Interviewer: What surface does this binder cover? The target is a four helix bundle protein, or possibly one domain of it: MKRDNPIKDKSFAFAVRVVRVYKFLISEKKEFVLSKQFLRSGTSVGAMVKEAEHAETKKDFIHKMAIAQKEINESMYWLELLMETDYLTQDEFESLSMDALEIMKLLTSIIKSTKANINH

The starting design is an 86-residue minibinder: MSERYKDLEVIIGLLEYAESQGKDPELISKMIDFAEESIKSGEISEEEALEELLRMIEENPEKVKGSMELRRVKLALKLYIKKLRQ

Here is the predicted structure of the unmutated complex.
Amino acid sequence: MKRDNPIKDKSFAFAVRVVRVYKFLISEKKEFVLSKQFLRSGTSVGAMVKEAEHAETKKDFIHKMAIAQKEINESMYWLELLMETDYLTQDEFESLSMDALEIMKLLTSIIKSTKANINH
Amino acid sequence: MSERYKDLEVIIGLLEYAESQGKDPELISKMIDFAEESIKSGEISEEEALEELLRMIEENPEKVKGSMELRRVKLALKLYIKKLRQ
Repeated sequence: MKRDNPIKDKSFAFAVRVVRVYKFLISEKKEFVLSKQFLRSGTSVGAMVKEAEHAETKKDFIHKMAIAQKEINESMYWLELLMETDYLTQDEFESLSMDALEIMKLLTSIIKSTKANINH
Repeated sequence: MSERYKDLEVIIGLLEYAESQGKDPELISKMIDFAEESIKSGEISEEEALEELLRMIEENPEKVKGSMELRRVKLALKLYIKKLRQ
């Protein structure tokens, strides 16, 4: 059986991009407040996905994945604000937002699938 | 598997998230039904489906104003339509 874990891979890749964006914002743009909020939410996504691997129950797994959904949704808010306040270009915003949207899709699908398995 | 409708599938994911948060179930259900039927039938292009979903949202600005989740769907629709036109 071929094993893929795209949420793990994509959430970690996103966290790496978030750290790089944070470094850019503090060094090149001297933005120290919104950048920290984005860093926290954007890296929390992958951290919560990782914690979900060790969930003791399907309910605990769903809870952790739902927290990841909230974190990716918050990350997209910070991206919007950073773009609207000219700290990110439109192209940078679009690229990061597309990564975040794919993560949201994967999380939603995982939660839906896990809930279906509980009801059997 | 529909490679033809990959972006529309992302939009369905966002709509399902918004539905899970108890947001405007009538509009969201209508949008999900339309998107799923578009994929099933294959009768319209992905761009046409995304454009119709955007029209549905833009016809309900008061509902979007009160929902962060629907604002995210609107943003995503605009991004994917722009991508497809490039």

Designer: It covers a helical face with a nonpolar middle, including target M76, F93, M98, L101 and M104, bordered by charged residues such as E80, E94, K105 and K112. The binder lays its first and fifth helices across it. All structures and binding outcomes here are computed, and none has been checked by experiment.

Interviewer: With that design as the template, what do L14I and Y17D do?

Designer: Predicted binding is greatly reduced. In the template, binder L14 rests against target L101 and M104, and binder Y17 against target Q69 and M104. The model cannot place the variant reliably. Trading a broad ring for a short, charged side chain beside methionine is a plausible cause, but the two mutations aren't separated.

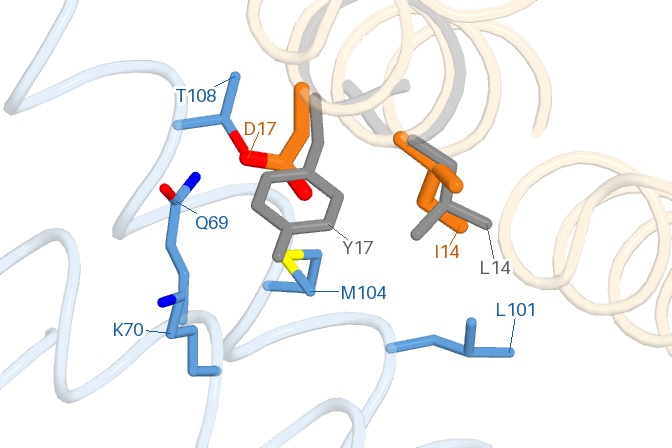
L14I and Y17D are laid onto the earlier pose near target Q69, L101 and M104, with old side chains gray, new ones orange and target residues blue. These views use one predicted model apiece and draw its polar contacts as dashes; a bond that most other predictions lack is treated as absent in the text.

Interviewer: What about E69Y with Y80R?

Designer: That is a poorer predicted binder. Binder position 69 only grazes target N73 with either residue. Binder Y80 lies against target M98 and L101, whereas arginine hardly reaches them, probably a poor exchange on a nonpolar patch. The salt bridge from binder R71 to target E80 also disappears.

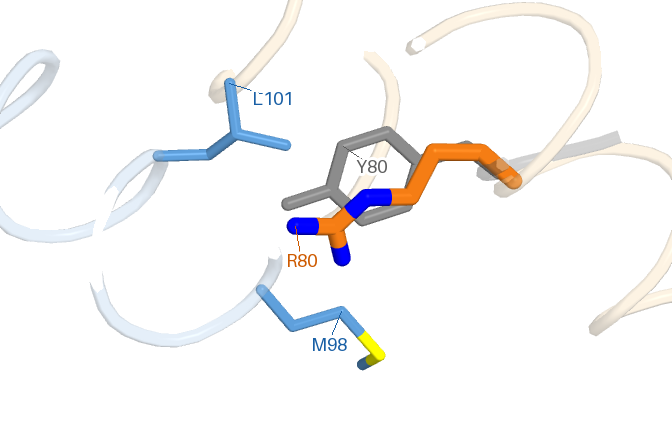
Y80R is shown beside target M98 and L101.

Interviewer: And V10I alone?

Designer: It brings a large predicted gain and becomes the template. Isoleucine meets target L101 and K105 just as valine does, and its extra carbon may fill the space more snugly. Elsewhere, binder Y17 and R72 gain contacts with target N73, while binder L14 loses target M104 and binder R72 loses target Y77.

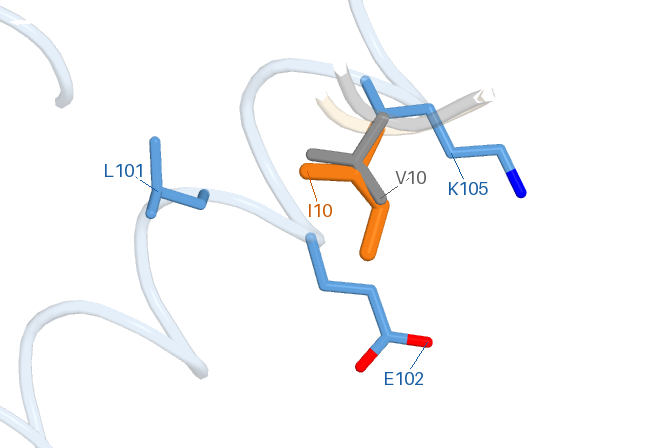
V10I is shown with target L101, E102 and K105.

Interviewer: How does M68W with R72I fare?

Designer: It is far less likely to bind, by the model. Tryptophan keeps the methionine's contact with target Y77 and adds a hydrogen bond to target N73. Isoleucine keeps target M76 but gives up the arginine's hydrogen bond to N73 and salt bridge with target E80. Binder Y17 also loses N73.

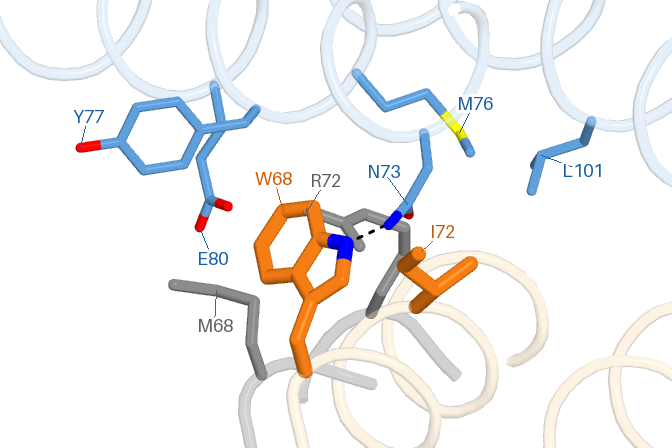
M68W and R72I are shown among target N73, M76, Y77 and E80.

Interviewer: What happens with R72V?

Designer: Predicted binding is reduced. Valine touches target N73 and M76, but a small hydrocarbon side chain can supply neither the hydrogen bond nor the salt bridge. On this template, those losses apparently go uncompensated, although binder L14 regains target M104.

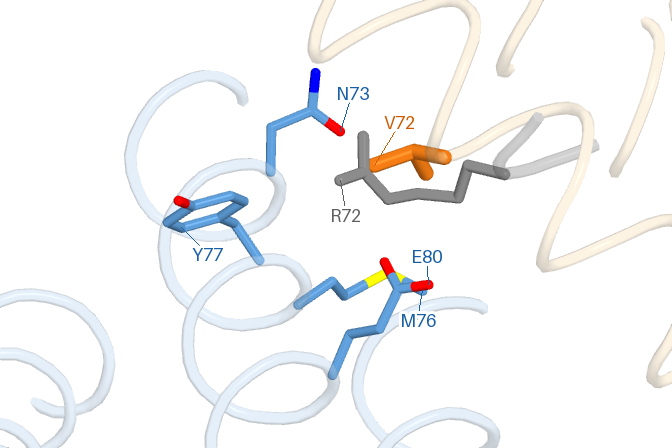
R72V is shown with target N73, M76, Y77 and E80.

Interviewer: And R72I by itself?

Designer: The predicted loss is large, so this mutation needs no help from M68W to do damage. Both polar interactions go, leaving target M76 as its only partner, and binder L79 loses target M98. Isoleucine may fit less easily than the smaller valine.

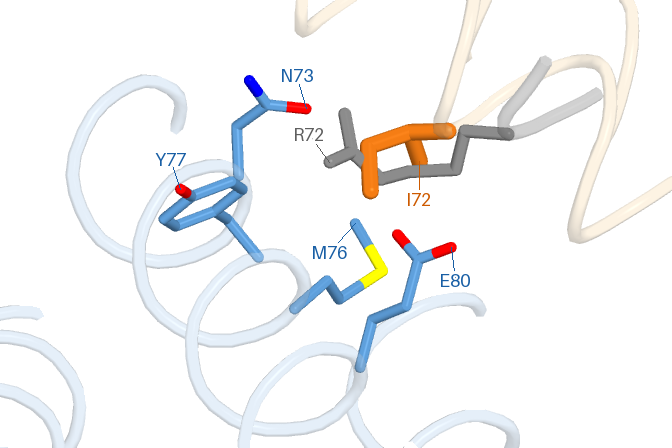
R72I is shown with target N73, M76, Y77 and E80.

Interviewer: What do E9G and I10E do together?

Designer: Predicted binding is sharply reduced, and no dependable pose emerges. Binder E9 only brushes target K105 in this template, while binder I10 sits against target L101 and K105. Glutamate would put a charge beside leucine, and glycine tends to destabilize helices, so either could contribute.

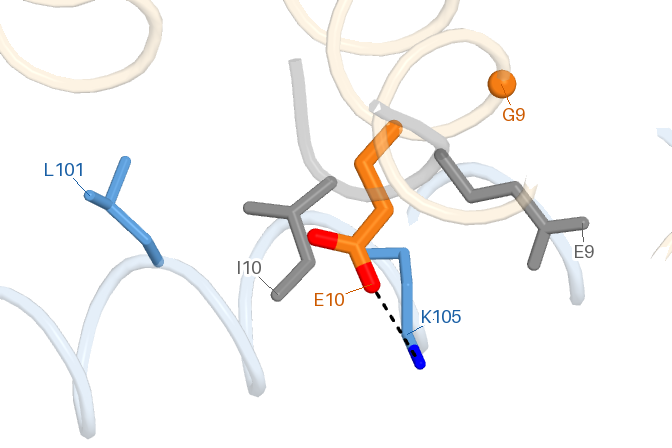
E9G and I10E are shown near target L101 and K105.

Interviewer: How about L14V with M68Q?

Designer: This is a better predicted binder, and both mutations enter the template. Valine draws back from target L101, and glutamine only skims target Y77 and E80, where methionine lay against Y77. Binder L79 also loses target M98. These lighter contacts don't explain the gain, and neither mutation can be credited alone.

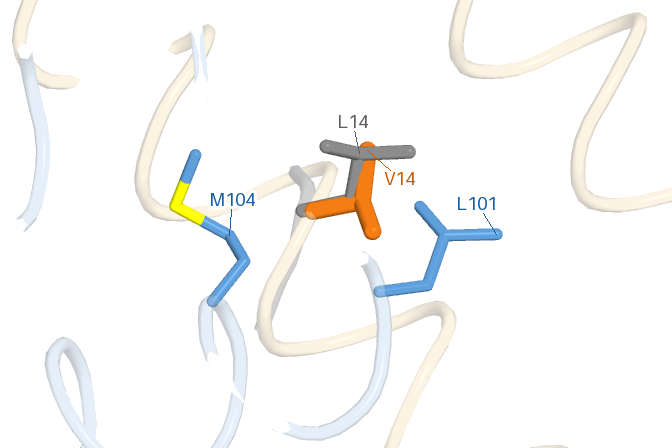
L14V is shown beside target L101 and M104.

Interviewer: What does I10L do?

Designer: It causes a large predicted loss. Isoleucine here touches target L101, E102 and K105. Leucine misses E102, and binder K82 no longer lies against target E94. The two side chains are isomers, so shape probably matters: isoleucine, like the original valine, branches next to the backbone.

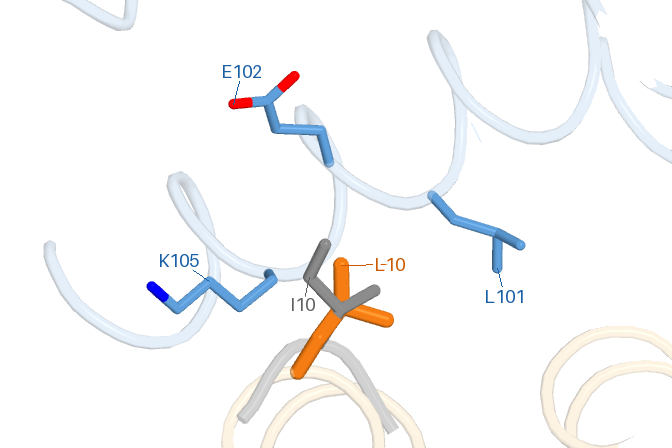
I10L is shown with target L101, E102 and K105.

Interviewer: And E9Y with Q68N?

Designer: By the model, that design is less likely to bind. Tyrosine stays at the fringe of target K105, as glutamate does, but has no charge to complement it. The shorter asparagine loses the glutamine's faint contact with target Y77 and E80. Either small change could be responsible.

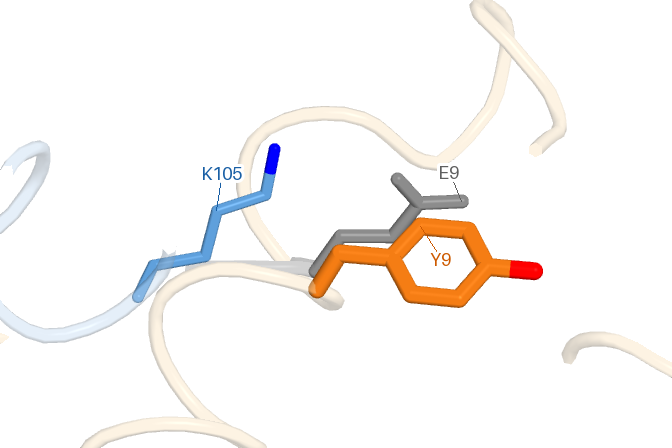
E9Y is shown near target K105.

Interviewer: What comes of Y17K?

Designer: Predicted binding is greatly reduced by this mutation alone, and the pose becomes uncertain. Binder Y17 spans target Q69, N73 and M104. A flexible, charged lysine presumably cannot replace the flat surface that the ring offers them.

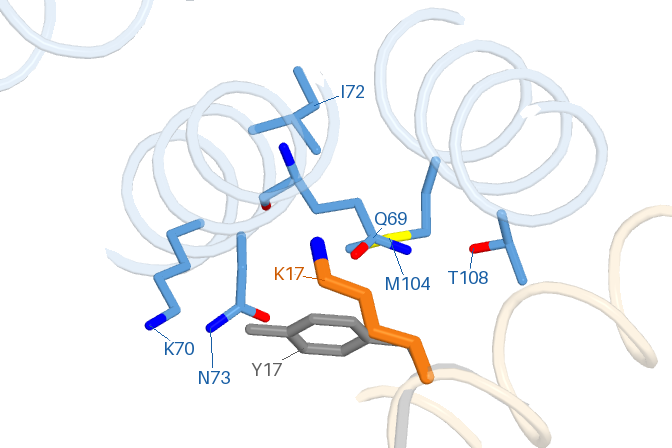
Y17K is laid onto the earlier pose near target Q69, K70, N73 and M104.

Interviewer: What about D7Y with R72V?

Designer: Predicted binding is improved, and the pair joins the template. Binder position 7 goes from no stable contact to a light touch on target M98. Valine keeps target M76 and again gives up the arginine's polar bonds. However, the backbone of binder G13 gains a hydrogen bond to target T108, binder E16 meets T108, and binder Q68 settles against target Y77. R72V alone is a predicted loss on an earlier template, so D7Y, the intervening mutations or their combination may make the difference.

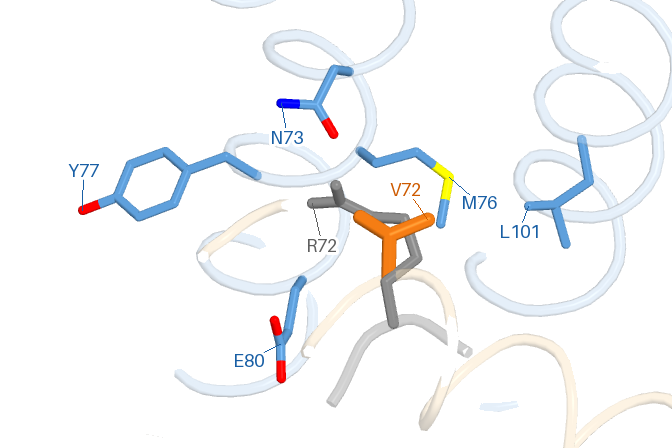
R72V is shown among target N73, M76, Y77, E80 and L101.

Interviewer: How do A76L and Y80L fare?

Designer: They make a much poorer predicted binder, with no reliable placement. Binder A76 sits against target L101, and binder Y80 covers target M98 and L101. Leucine may be too bulky for the first spot or too small for the second, even though it suits nonpolar surroundings.

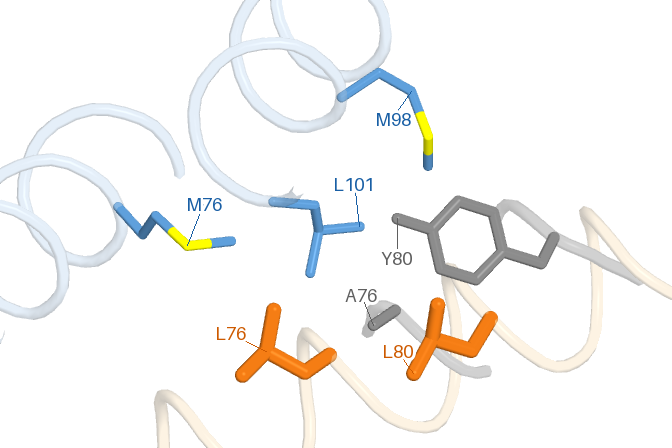
A76L and Y80L are shown near target M76, M98 and L101.

Interviewer: And M1F with L79F?

Designer: There is a large predicted loss. Binder position 1, in a loop and previously free of the target, now grazes target K105. Phenylalanine at binder 79 meets target E94 and M98, as leucine does. Binder Q68 gains a hydrogen bond to the backbone of target N73, but binder E16 loses target T108 and binder L75 loses target E80. The added bulk may shift the binder.

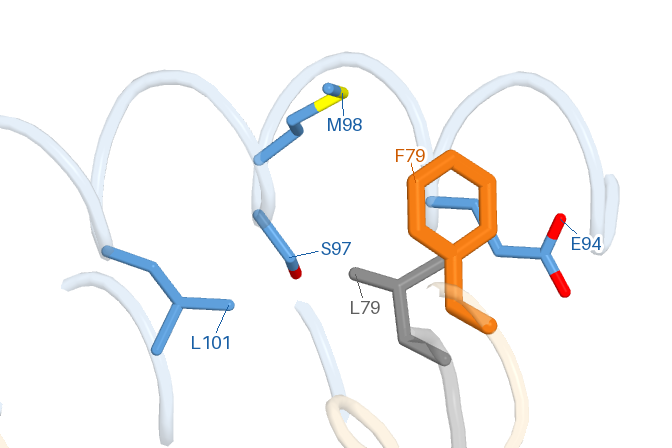
L79F is shown with target E94, S97, M98 and L101.

Interviewer: What does E36L do?

Designer: Predicted binding is essentially unchanged, and the template stays. This position in the binder's second helix has no lasting target contact with either residue, which fits the outcome.

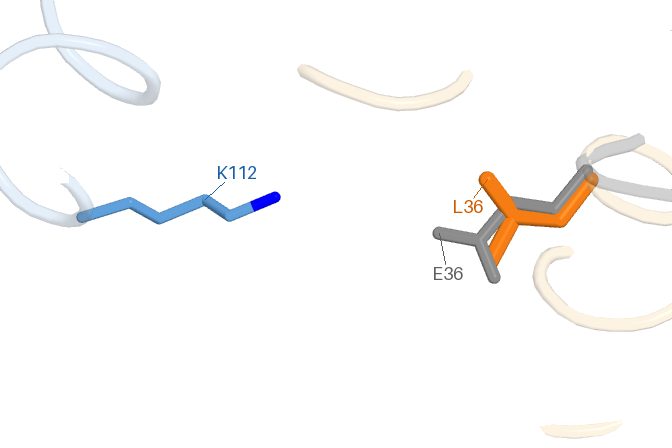
E36L is shown with target K112.

Interviewer: What about Y17F with L75D?

Designer: Predicted binding is reduced. Phenylalanine keeps the tyrosine's contacts with target Q69, N73 and M104 and adds target K70. Binder L75 lies against target E80 and F93, whereas aspartate puts a negative charge beside E80. Binder Y80 also loses target M98. Repulsion is the likelier cause, though neither mutation is tested alone.

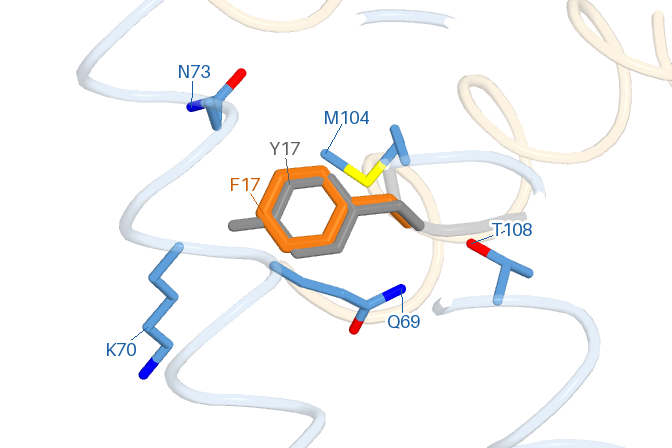
Y17F is shown with target Q69, K70, N73 and M104.

Interviewer: And Y17E with A76Y?

Designer: The model finds it far less likely to bind and settles on no pose. Glutamate removes the ring spanning target Q69, N73 and M104, while tyrosine brings bulk where alanine meets target L101. Both resemble mutations in earlier predicted losses, so either could be responsible.

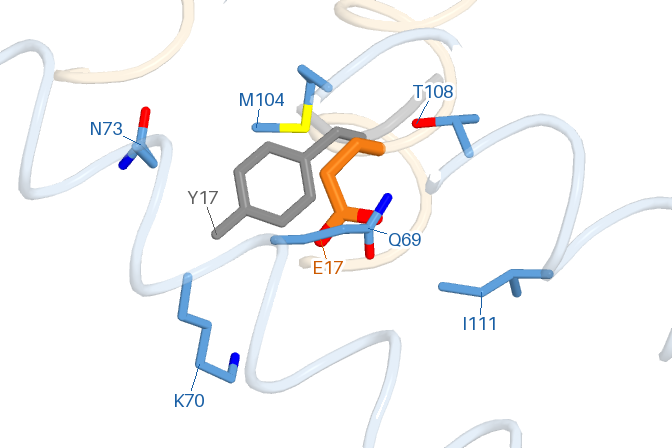
Y17E is laid onto the earlier pose near target Q69, K70, N73 and M104.

Interviewer: Which design comes out best overall?

Designer: The one carrying D7Y, V10I, L14V, M68Q and R72V. It is a far better predicted binder than the start, with a confidently modelled interface: MSERYKYLEIIIGVLEYAESQGKDPELISKMIDFAEESIKSGEISEEEALEELLRMIEENPEKVKGSQELRVVKLALKLYIKKLRQ

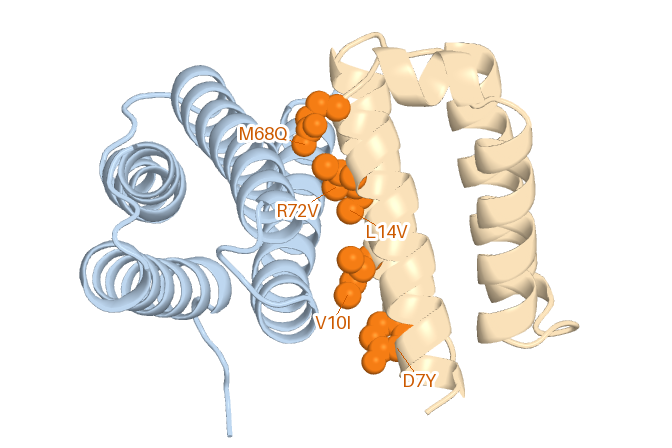
The final complex has the target pale blue, the binder pale orange and the side chains that differ from the start as orange spheres.

Interviewer: So what does this target want from a binder?

Designer: The predictions favor closely fitted nonpolar side chains over its middle. On the binder's first helix, that means isoleucine at 10, against target L101 and K105, and an aromatic ring at 17, across target Q69, N73 and M104. On the fifth helix, the best design keeps L75 against target F93, a small A76 against target L101, and L79 and Y80 over target M98, though these are only tested in paired mutations.

Around the edge, that design has salt bridges from binder E16, R71 and K82 to target K112, E80 and E94, respectively, and hydrogen bonds from binder G13 and Q21 to target T108 and K70. Binder position 72 depends on context, with valine favored over arginine only alongside other mutations.

The predictions argue against leucine at binder 10, isoleucine at 72 and a charge at 17. More tentatively, they disfavor charges at binder 10 or 80, an acid at 75 beside target E80, and extra bulk at 76 or 79.